User: Which surface does this 63-residue minibinder cover on its target, the molybdopterin synthase sulfur carrier subunit from a Chloroflexota bacterium?

Target: MSTKIKIPTPLRRHTNGLSTIEIAANENVRDTLCTLTAQYPTIGERLFDSRGQVKSHINIFLNNEDIRFLNGLETNVQDGDTVALLPALAGG

Starting binder: SGKARKEVEKMSESDRKALYKKLMRMAMAGRRLTDAQFDMLMAAQNYMYENGMSEDEIAAIVN

A model of the two together, with the target as the first chain:
């Protein structure tokens, strides 16, 4: 049972050049990202601020839908789901 | 997908930016994109990064 994480070009130096990472099943998006950073520790600096919050310029999609319109990081994740990271929203 | 990448590579810079803006604005409005649309969104952004566009420049396309 697994979830796929699509890694955008600027983050691939942290995943050994891989564009897609399969992660063991997790309950929600937060846990999925935590599992990713446990496997690829240096990506965490790019995803999370010093307070453990996802950086505001990173958009996270679950099955092509922005999690801000779902339940955010607490959005449930199921086997076969795809999470995508897009770090280019004007944020601030 | 490789199809989306090839389509994005064939586009002019202005057409690529327009496609990216349209798709990203749809996503930011809470619309669930189709697999094809999302593949095009990802491919366009990845292409722009790979060709030297900064994060700030890419973000400005949508504004």
């Amino acid at each position: 049972m697994s979830t796929k994480i699509k890694i955008p070009t600027p983050l691939r130096r942290h995943t050994n050049g891989l564009s897609t990472i399969e992660i063991a099943a997790n309950e929600n998006v937060r846990d999925t990202l935590c599992t990713l950073t446990a496997q690829y520790p240096t990506i965490g600096e790019r995803l999370f601020d010093s307070r453990g919050q996802v950086k505001s310029h990173i958009n996270i999609f679950l099955n092509n839908e922005d999690i801000r319109f779902l339940n955010g990081l607490e959005t449930n994740v199921q086997d076969g789901d795809t999470v995508a990271l897009l770090p280019a929203l004007a944020g601030g | 997908s490789g199809k989306a990448r090839k389509e994005v590579e064939k586009m002019s810079e202005s057409d690529r930016k327009a496609l990216y803006k349209k798709l990203m604005r749809m996503a930011m409005a809470g619309r669930r994109l189709t697999d094809a649309q999302f593949d095009m969104l990802m491919a366009a952004q990845n292409y722009m990064y790979e060709n030297g566009m900064s994060e700030d420049e890419i973000a400005a396309i949508v504004n």

Model: It covers the target's hydrophobic strand residues Phe61 and Leu86, the loop around Asn64, the helix bearing Thr9 and Pro10, and the tail from Pro87 to Ala90. All structures and outcomes here are computed predictions, not laboratory measurements. Each trial replaces binder residues in the incumbent, the best design so far.

User: Is binding gained or reduced with Ala27Asp and Glu50Asp?

Model: Greatly reduced, in the prediction. Asp27 forms a salt bridge with target Arg68, but puts a negative charge against target Phe61 and near Asp66, probably a poor trade. Asp50 keeps the hydrogen bond to target Thr9 but loses the packing, and binder Leu33 loses a backbone hydrogen bond with target Asn64.

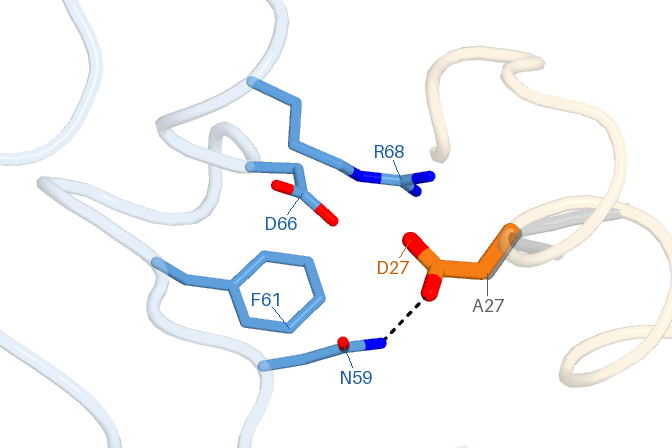
Ala27Asp near target Phe61, Asp66 and Arg68, with the old side chain overlaid in gray, the new one orange and target residues blue. Throughout, dashed lines are the polar contacts of just the one model drawn; the discussion ignores those that don't recur across predictions.

User: Are Arg32Lys and Asp35Ser likely to reinforce the interaction?

Model: No, they likely undermine it. Arg32 hydrogen-bonds to the target's Asn63 backbone and lies against Asn64 and Glu65, whereas lysine keeps only Glu65. Ser35 and binder Leu33 no longer hydrogen-bond to target Asn64, suggesting that the hold on this loop loosens.

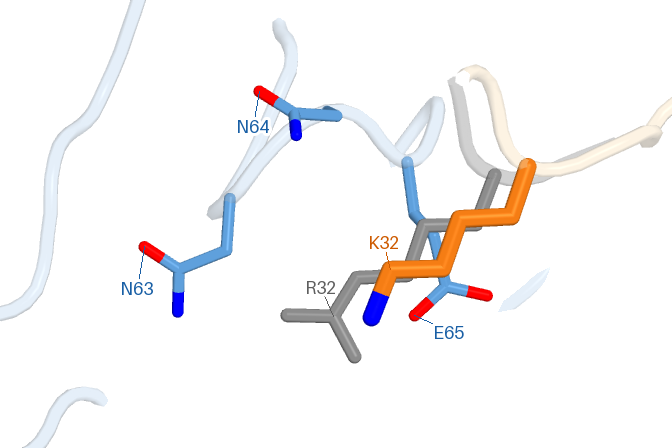
Arg32Lys with target Asn63, Asn64 and Glu65.

User: Do Met24Phe and Phe38Met bring stronger binding than the incumbent's?

Model: Yes, stronger binding is predicted, and both carry forward. Phe24 rests on target Leu86 as methionine does, while Met38 keeps target Phe61 and Asn64 but gives up Ala84. Binder Met28 gains target Asn59 and Phe61, and binder Gln45 takes over from Met42 on target Leu86. The pair may let the helices settle better against the strands.

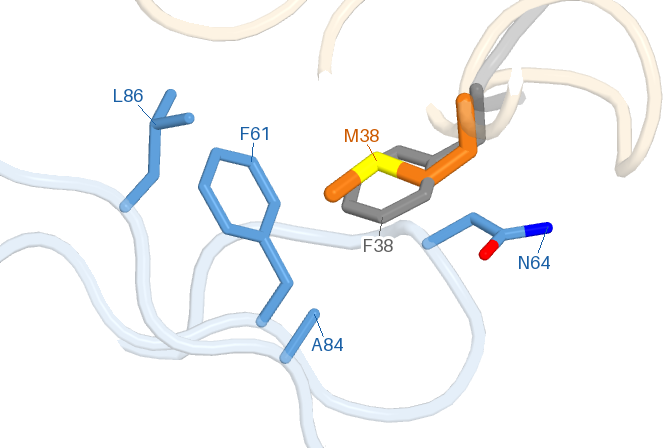
Phe38Met with target Phe61, Asn64, Ala84 and Leu86.

User: Can you tell me whether Ala27Leu and Arg32Gln damage the interface?

Model: Yes, binding likely suffers badly. Leu27 still meets target Phe61, and Gln32 keeps arginine's loop contacts. Elsewhere, binder Met28 leaves target Asn59, and binder Glu50 loses a salt bridge to target Arg12. Added bulk at 27 or lost charge at 32 could be responsible.

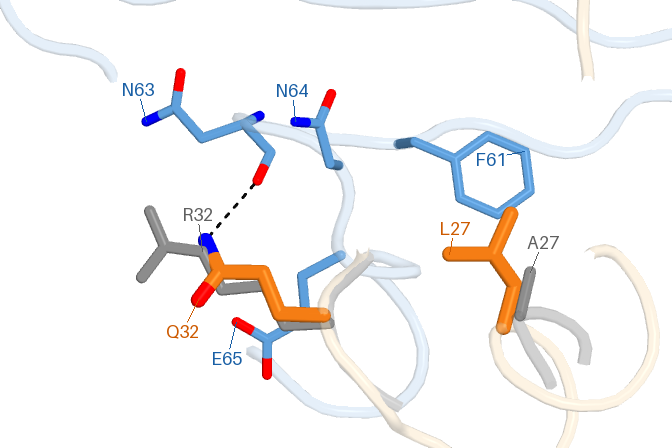
Arg32Gln and Ala27Leu with target Phe61, Asn63, Asn64 and Glu65.

User: Do Ser1Asp and Gln45Phe raise or lower binding?

Model: They raise predicted binding, and both join the incumbent. Position 1 has no lasting target contact either way. Gln45 packs only against target Leu86, while Phe45 also covers Pro8, Pro10 and Pro87, whose nonpolar rings plausibly suit an aromatic partner. Binder Phe24 also gains target Asn59 and Leu89.

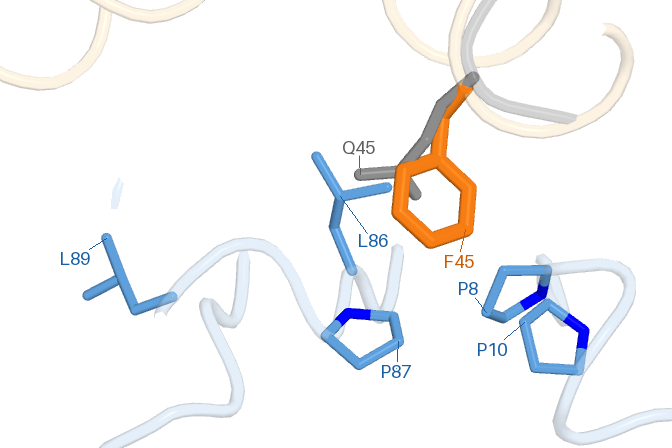
Gln45Phe with target Pro8, Pro10, Leu86 and Pro87.

User: Should Met38Phe and Asn46Asp reinforce the interaction?

Model: No, it likely stays about as it is, so the incumbent remains. Phe38 regains target Ala84. Asp46 keeps asparagine's hydrogen bonds to target Thr9, trading the packing there for a salt bridge with Arg12. Binder Met42 leaves target Pro8, and these gains and losses may cancel.

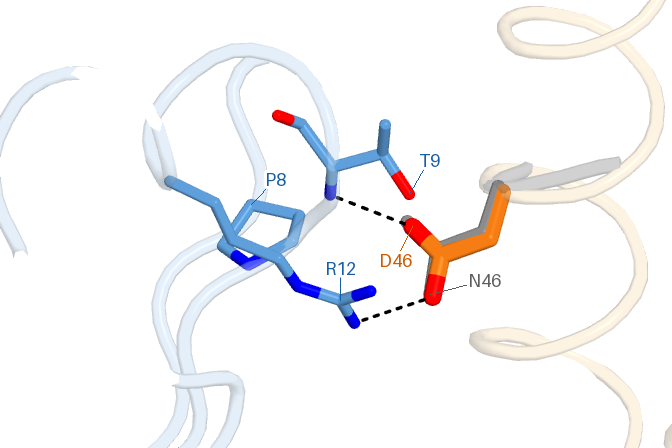
Asn46Asp with target Pro8, Thr9 and Arg12.

User: Does stronger binding result from Glu55Asn and Ala59Met?

Model: No, modelled binding weakens. Glu55 lies against target Pro10 and Pro87 and pairs with target Arg46, while the shorter, neutral asparagine only grazes the prolines. Position 59 keeps target Leu89 and exchanges Ala90 for Ala88. The missing salt bridge may matter, as may binder Phe24 leaving target Asn59 and Leu89.

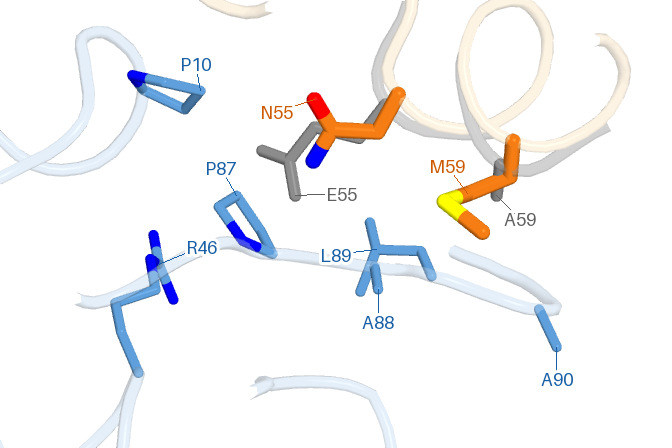
Ala59Met and Glu55Asn with target Pro10, Arg46 and Pro87 through Ala90.

User: Would Tyr20Met and Ala27Leu harm the interface?

Model: Yes, binding likely suffers. Tyr20 brushes target Leu86 and Ala88, whereas Met20 makes no consistent contact. Leu27 stays on target Phe61, and binder Ala59 loses target Ala90. Leucine may be too bulky here, though its effect is not isolated.

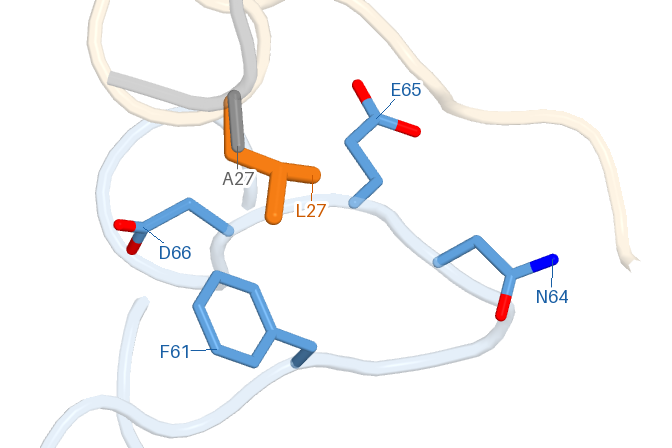
Ala27Leu with target Phe61, Asn64, Glu65 and Asp66.

User: Is binding gained or reduced when Ala27Leu accompanies Phe45Leu?

Model: Sharply reduced, by the prediction. Leu27 again meets target Phe61. Leu45 keeps target Pro10 and Leu86 but misses Pro8 and Pro87, so thinner coverage of the prolines may compound crowding at 27.

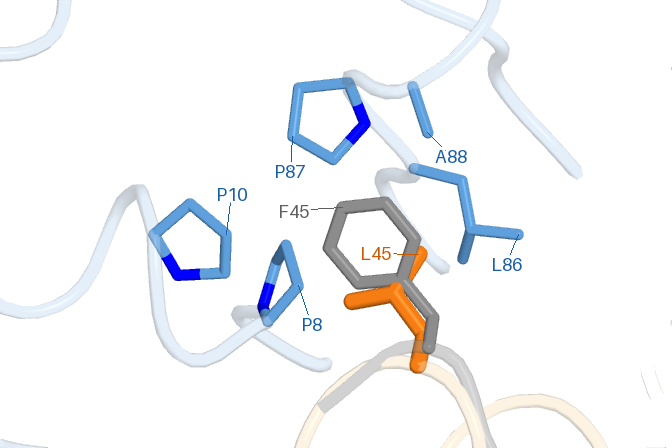
Phe45Leu with target Pro8, Pro10, Leu86 and Pro87.

User: Is the interaction likely to be reinforced by Phe24Asp and Met28His?

Model: No, likely undermined. Phe24 spans target Asn59, Leu86, Ala88 and Leu89, while aspartate scarcely reaches Asn59. His28 hydrogen-bonds to target Arg68 but gives up methionine's packing against Asn59, Phe61 and Asp66. That bond probably cannot repay the lost nonpolar contact.

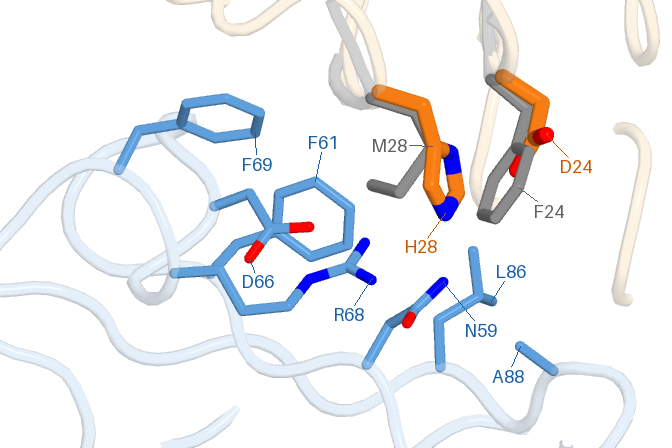
Met28His and Phe24Asp with target Asn59, Phe61, Arg68 and Leu86.

User: Do Leu33Phe and Tyr49Arg make binding stronger than the incumbent's?

Model: No, it is predicted to be much weaker. Position 33 keeps its backbone hydrogen bonds to target Asn64, though binder Arg32 stops packing there. Tyr49 covers target Thr9 and Pro10, but arginine retains only Pro10, which binder Glu55 also leaves. A flexible, charged side chain may substitute poorly for the ring.

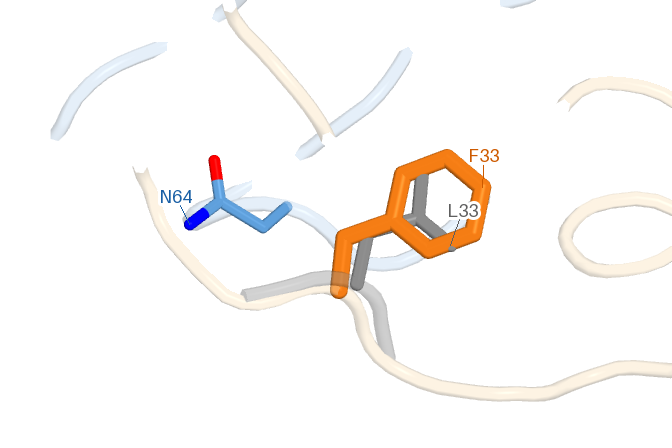
Leu33Phe with target Asn64.

User: Can you say whether Glu50Trp and Glu55Ala damage the interface?

Model: Yes, binding is expected to fall. Trp50 only skims target Thr9, losing glutamate's hydrogen bond. Ala55 loses target Pro10 and the salt bridge to target Arg46, and hardly reaches Pro87. Either replacement could contribute.

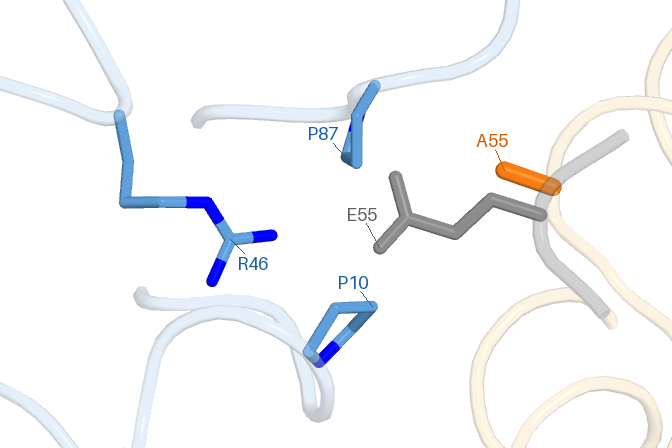
Glu55Ala with target Pro10, Arg46 and Pro87.

User: Does binding rise or fall with Ala29Ile and Leu33His?

Model: Predicted binding falls. Position 29 still only grazes target Phe69, and His33 preserves the backbone bonds to target Asn64, so their own contacts don't explain it. Binder Met28 loses target Phe61 and Asp66, hinting at an indirect effect.

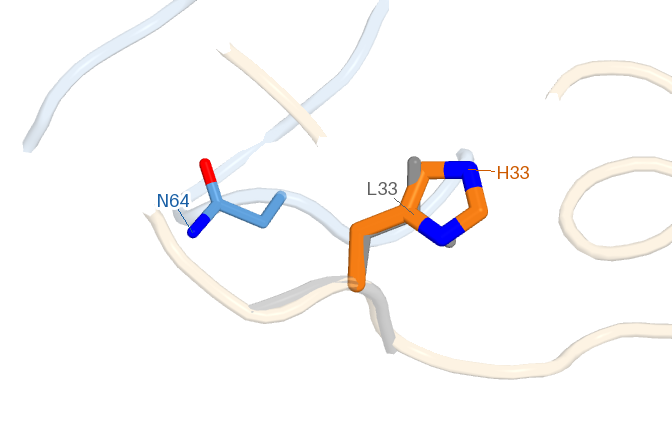
Leu33His with target Asn64.

User: Are Leu41Pro and Glu55Arg likely to strengthen the interaction?

Model: No, they likely undermine it severely. The binder cannot be placed reliably, so its new contacts are unknown. Proline may disrupt the helix where Leu41 meets target Leu86, and Arg55 could repel target Arg46, glutamate's salt-bridge partner.

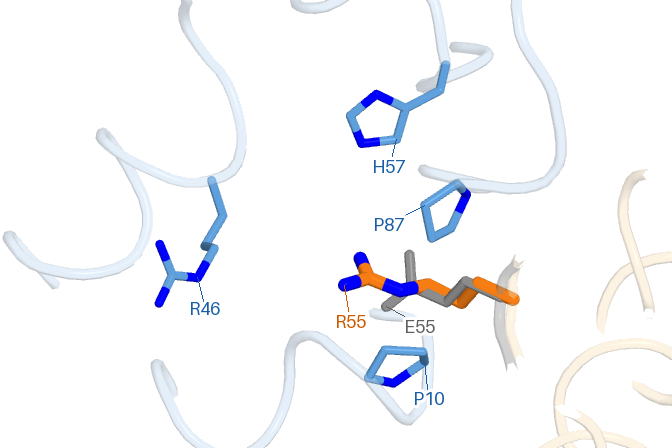
Glu55Arg with target Pro10, Arg46, His57 and Pro87.

User: Do Glu50Gln and Asn63Asp bring about stronger binding?

Model: No, computed binding roughly matches the incumbent's, and neither is kept. Gln50 rests against target Thr9 without glutamate's hydrogen bond, suggesting that bond is dispensable. Binder position 63 has no stable target contact in either form.

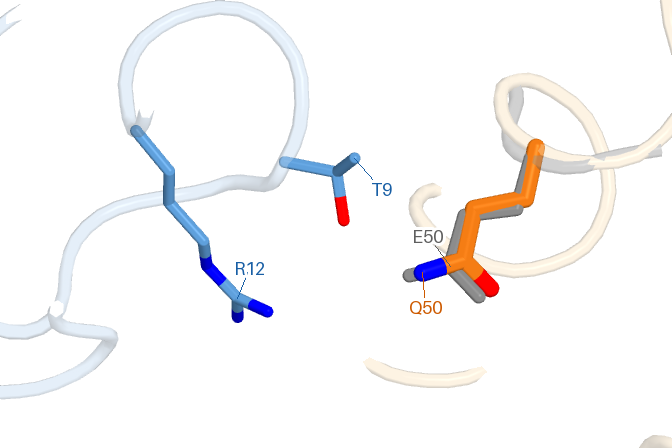
Glu50Gln with target Thr9 and Arg12.

User: Would Phe45Gln and Met53Phe damage the interface?

Model: Yes, binding likely suffers. Gln45 keeps target Leu86 and hydrogen-bonds to the Pro87 backbone, but loses the ring's packing against the prolines. Position 53 engages the target in neither form, which points toward position 45 as the cause.

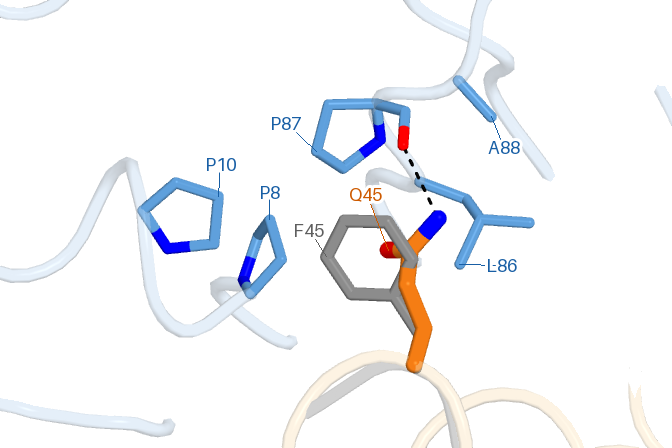
Phe45Gln with target Pro8, Pro10, Leu86 and Pro87.

User: Is binding gained or reduced with Phe45Arg and Tyr49Phe?

Model: Greatly reduced, as modelled. Arg45 contacts target Leu86 and Pro87, hydrogen-bonding to the latter's backbone, but leaves Pro8 and Pro10. Phe49 covers target Thr9 and Pro10 as tyrosine does. Charge in a nonpolar patch seems the likelier problem, though the missing hydroxyl may also count.

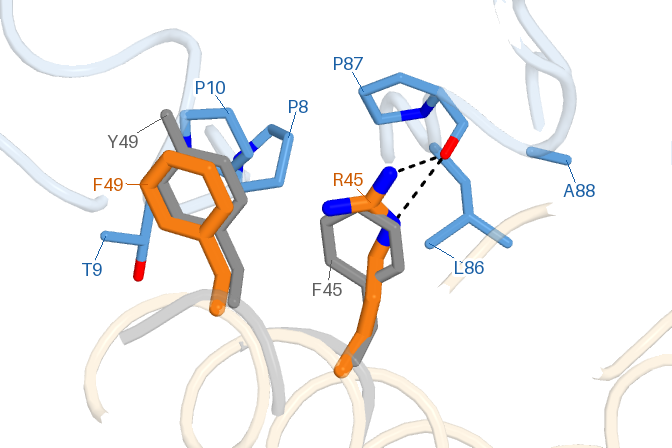
Phe45Arg and Tyr49Phe with target Pro8, Thr9, Pro10, Leu86 and Pro87.

User: Are Phe24Leu and Met42Leu likely to reinforce the interaction?

Model: No, it is likely about unchanged, and the incumbent stays. Of phenylalanine's target partners, Leu24 keeps only Ala88. However, position 42 moves from target Pro8 to Leu86, and binder Met28 picks up target Leu89 while leaving Phe61 and Asp66. Hydrophobic neighbours may be covering the vacated surface.

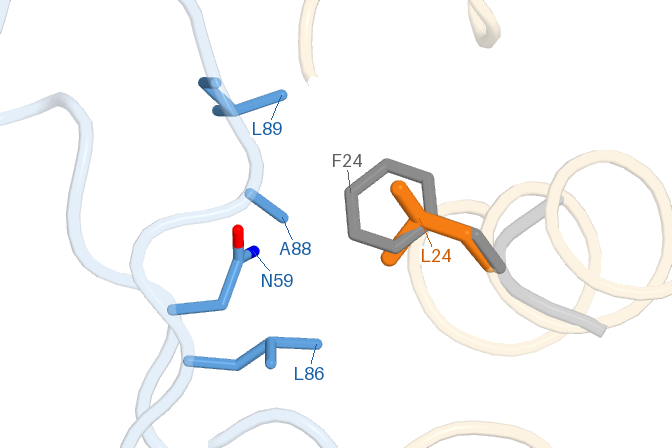
Phe24Leu with target Asn59, Leu86, Ala88 and Leu89.

User: Which design is best overall?

Model: The one carrying Ser1Asp, Met24Phe, Phe38Met and Gln45Phe. Its interface is confidently modelled, and its predicted binding is far better than the starting binder's.

Final binder: DGKARKEVEKMSESDRKALYKKLFRMAMAGRRLTDAQMDMLMAAFNYMYENGMSEDEIAAIVN

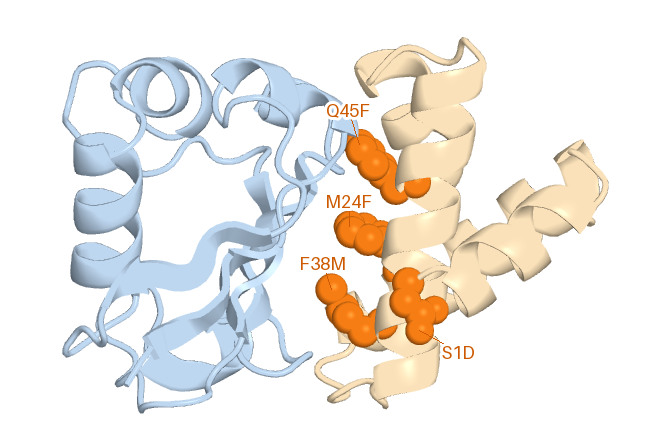
The final complex, with the target pale blue, the binder pale orange and side chains that differ from the start as orange spheres.

User: What does this target want from a binder?

Model: Because replacements come in pairs, individual roles are inferred. The predictions favor a hydrophobic centre: phenylalanine at binder position 45 against target Pro8, Pro10, Leu86 and Pro87, with nonpolar side chains at binder positions 24, 28, 38, 41 and 42 around target Phe61 and Leu86. Some hydrophobic exchanges at 24, 38 and 42 appear tolerated, while position 27 fares best as a small alanine.

Around that centre, they favor binder Arg32, Leu33 and Asp35 holding the target's Asn64 loop, a hydrogen-bonding side chain at binder position 46 facing target Thr9, binder Tyr49 over target Thr9 and Pro10, and binder Glu55 opposite target Arg46. They argue against charge at binder positions 24, 27 or 45, added bulk at 27, proline in the helix at 41, and giving up broad packing for an isolated hydrogen bond.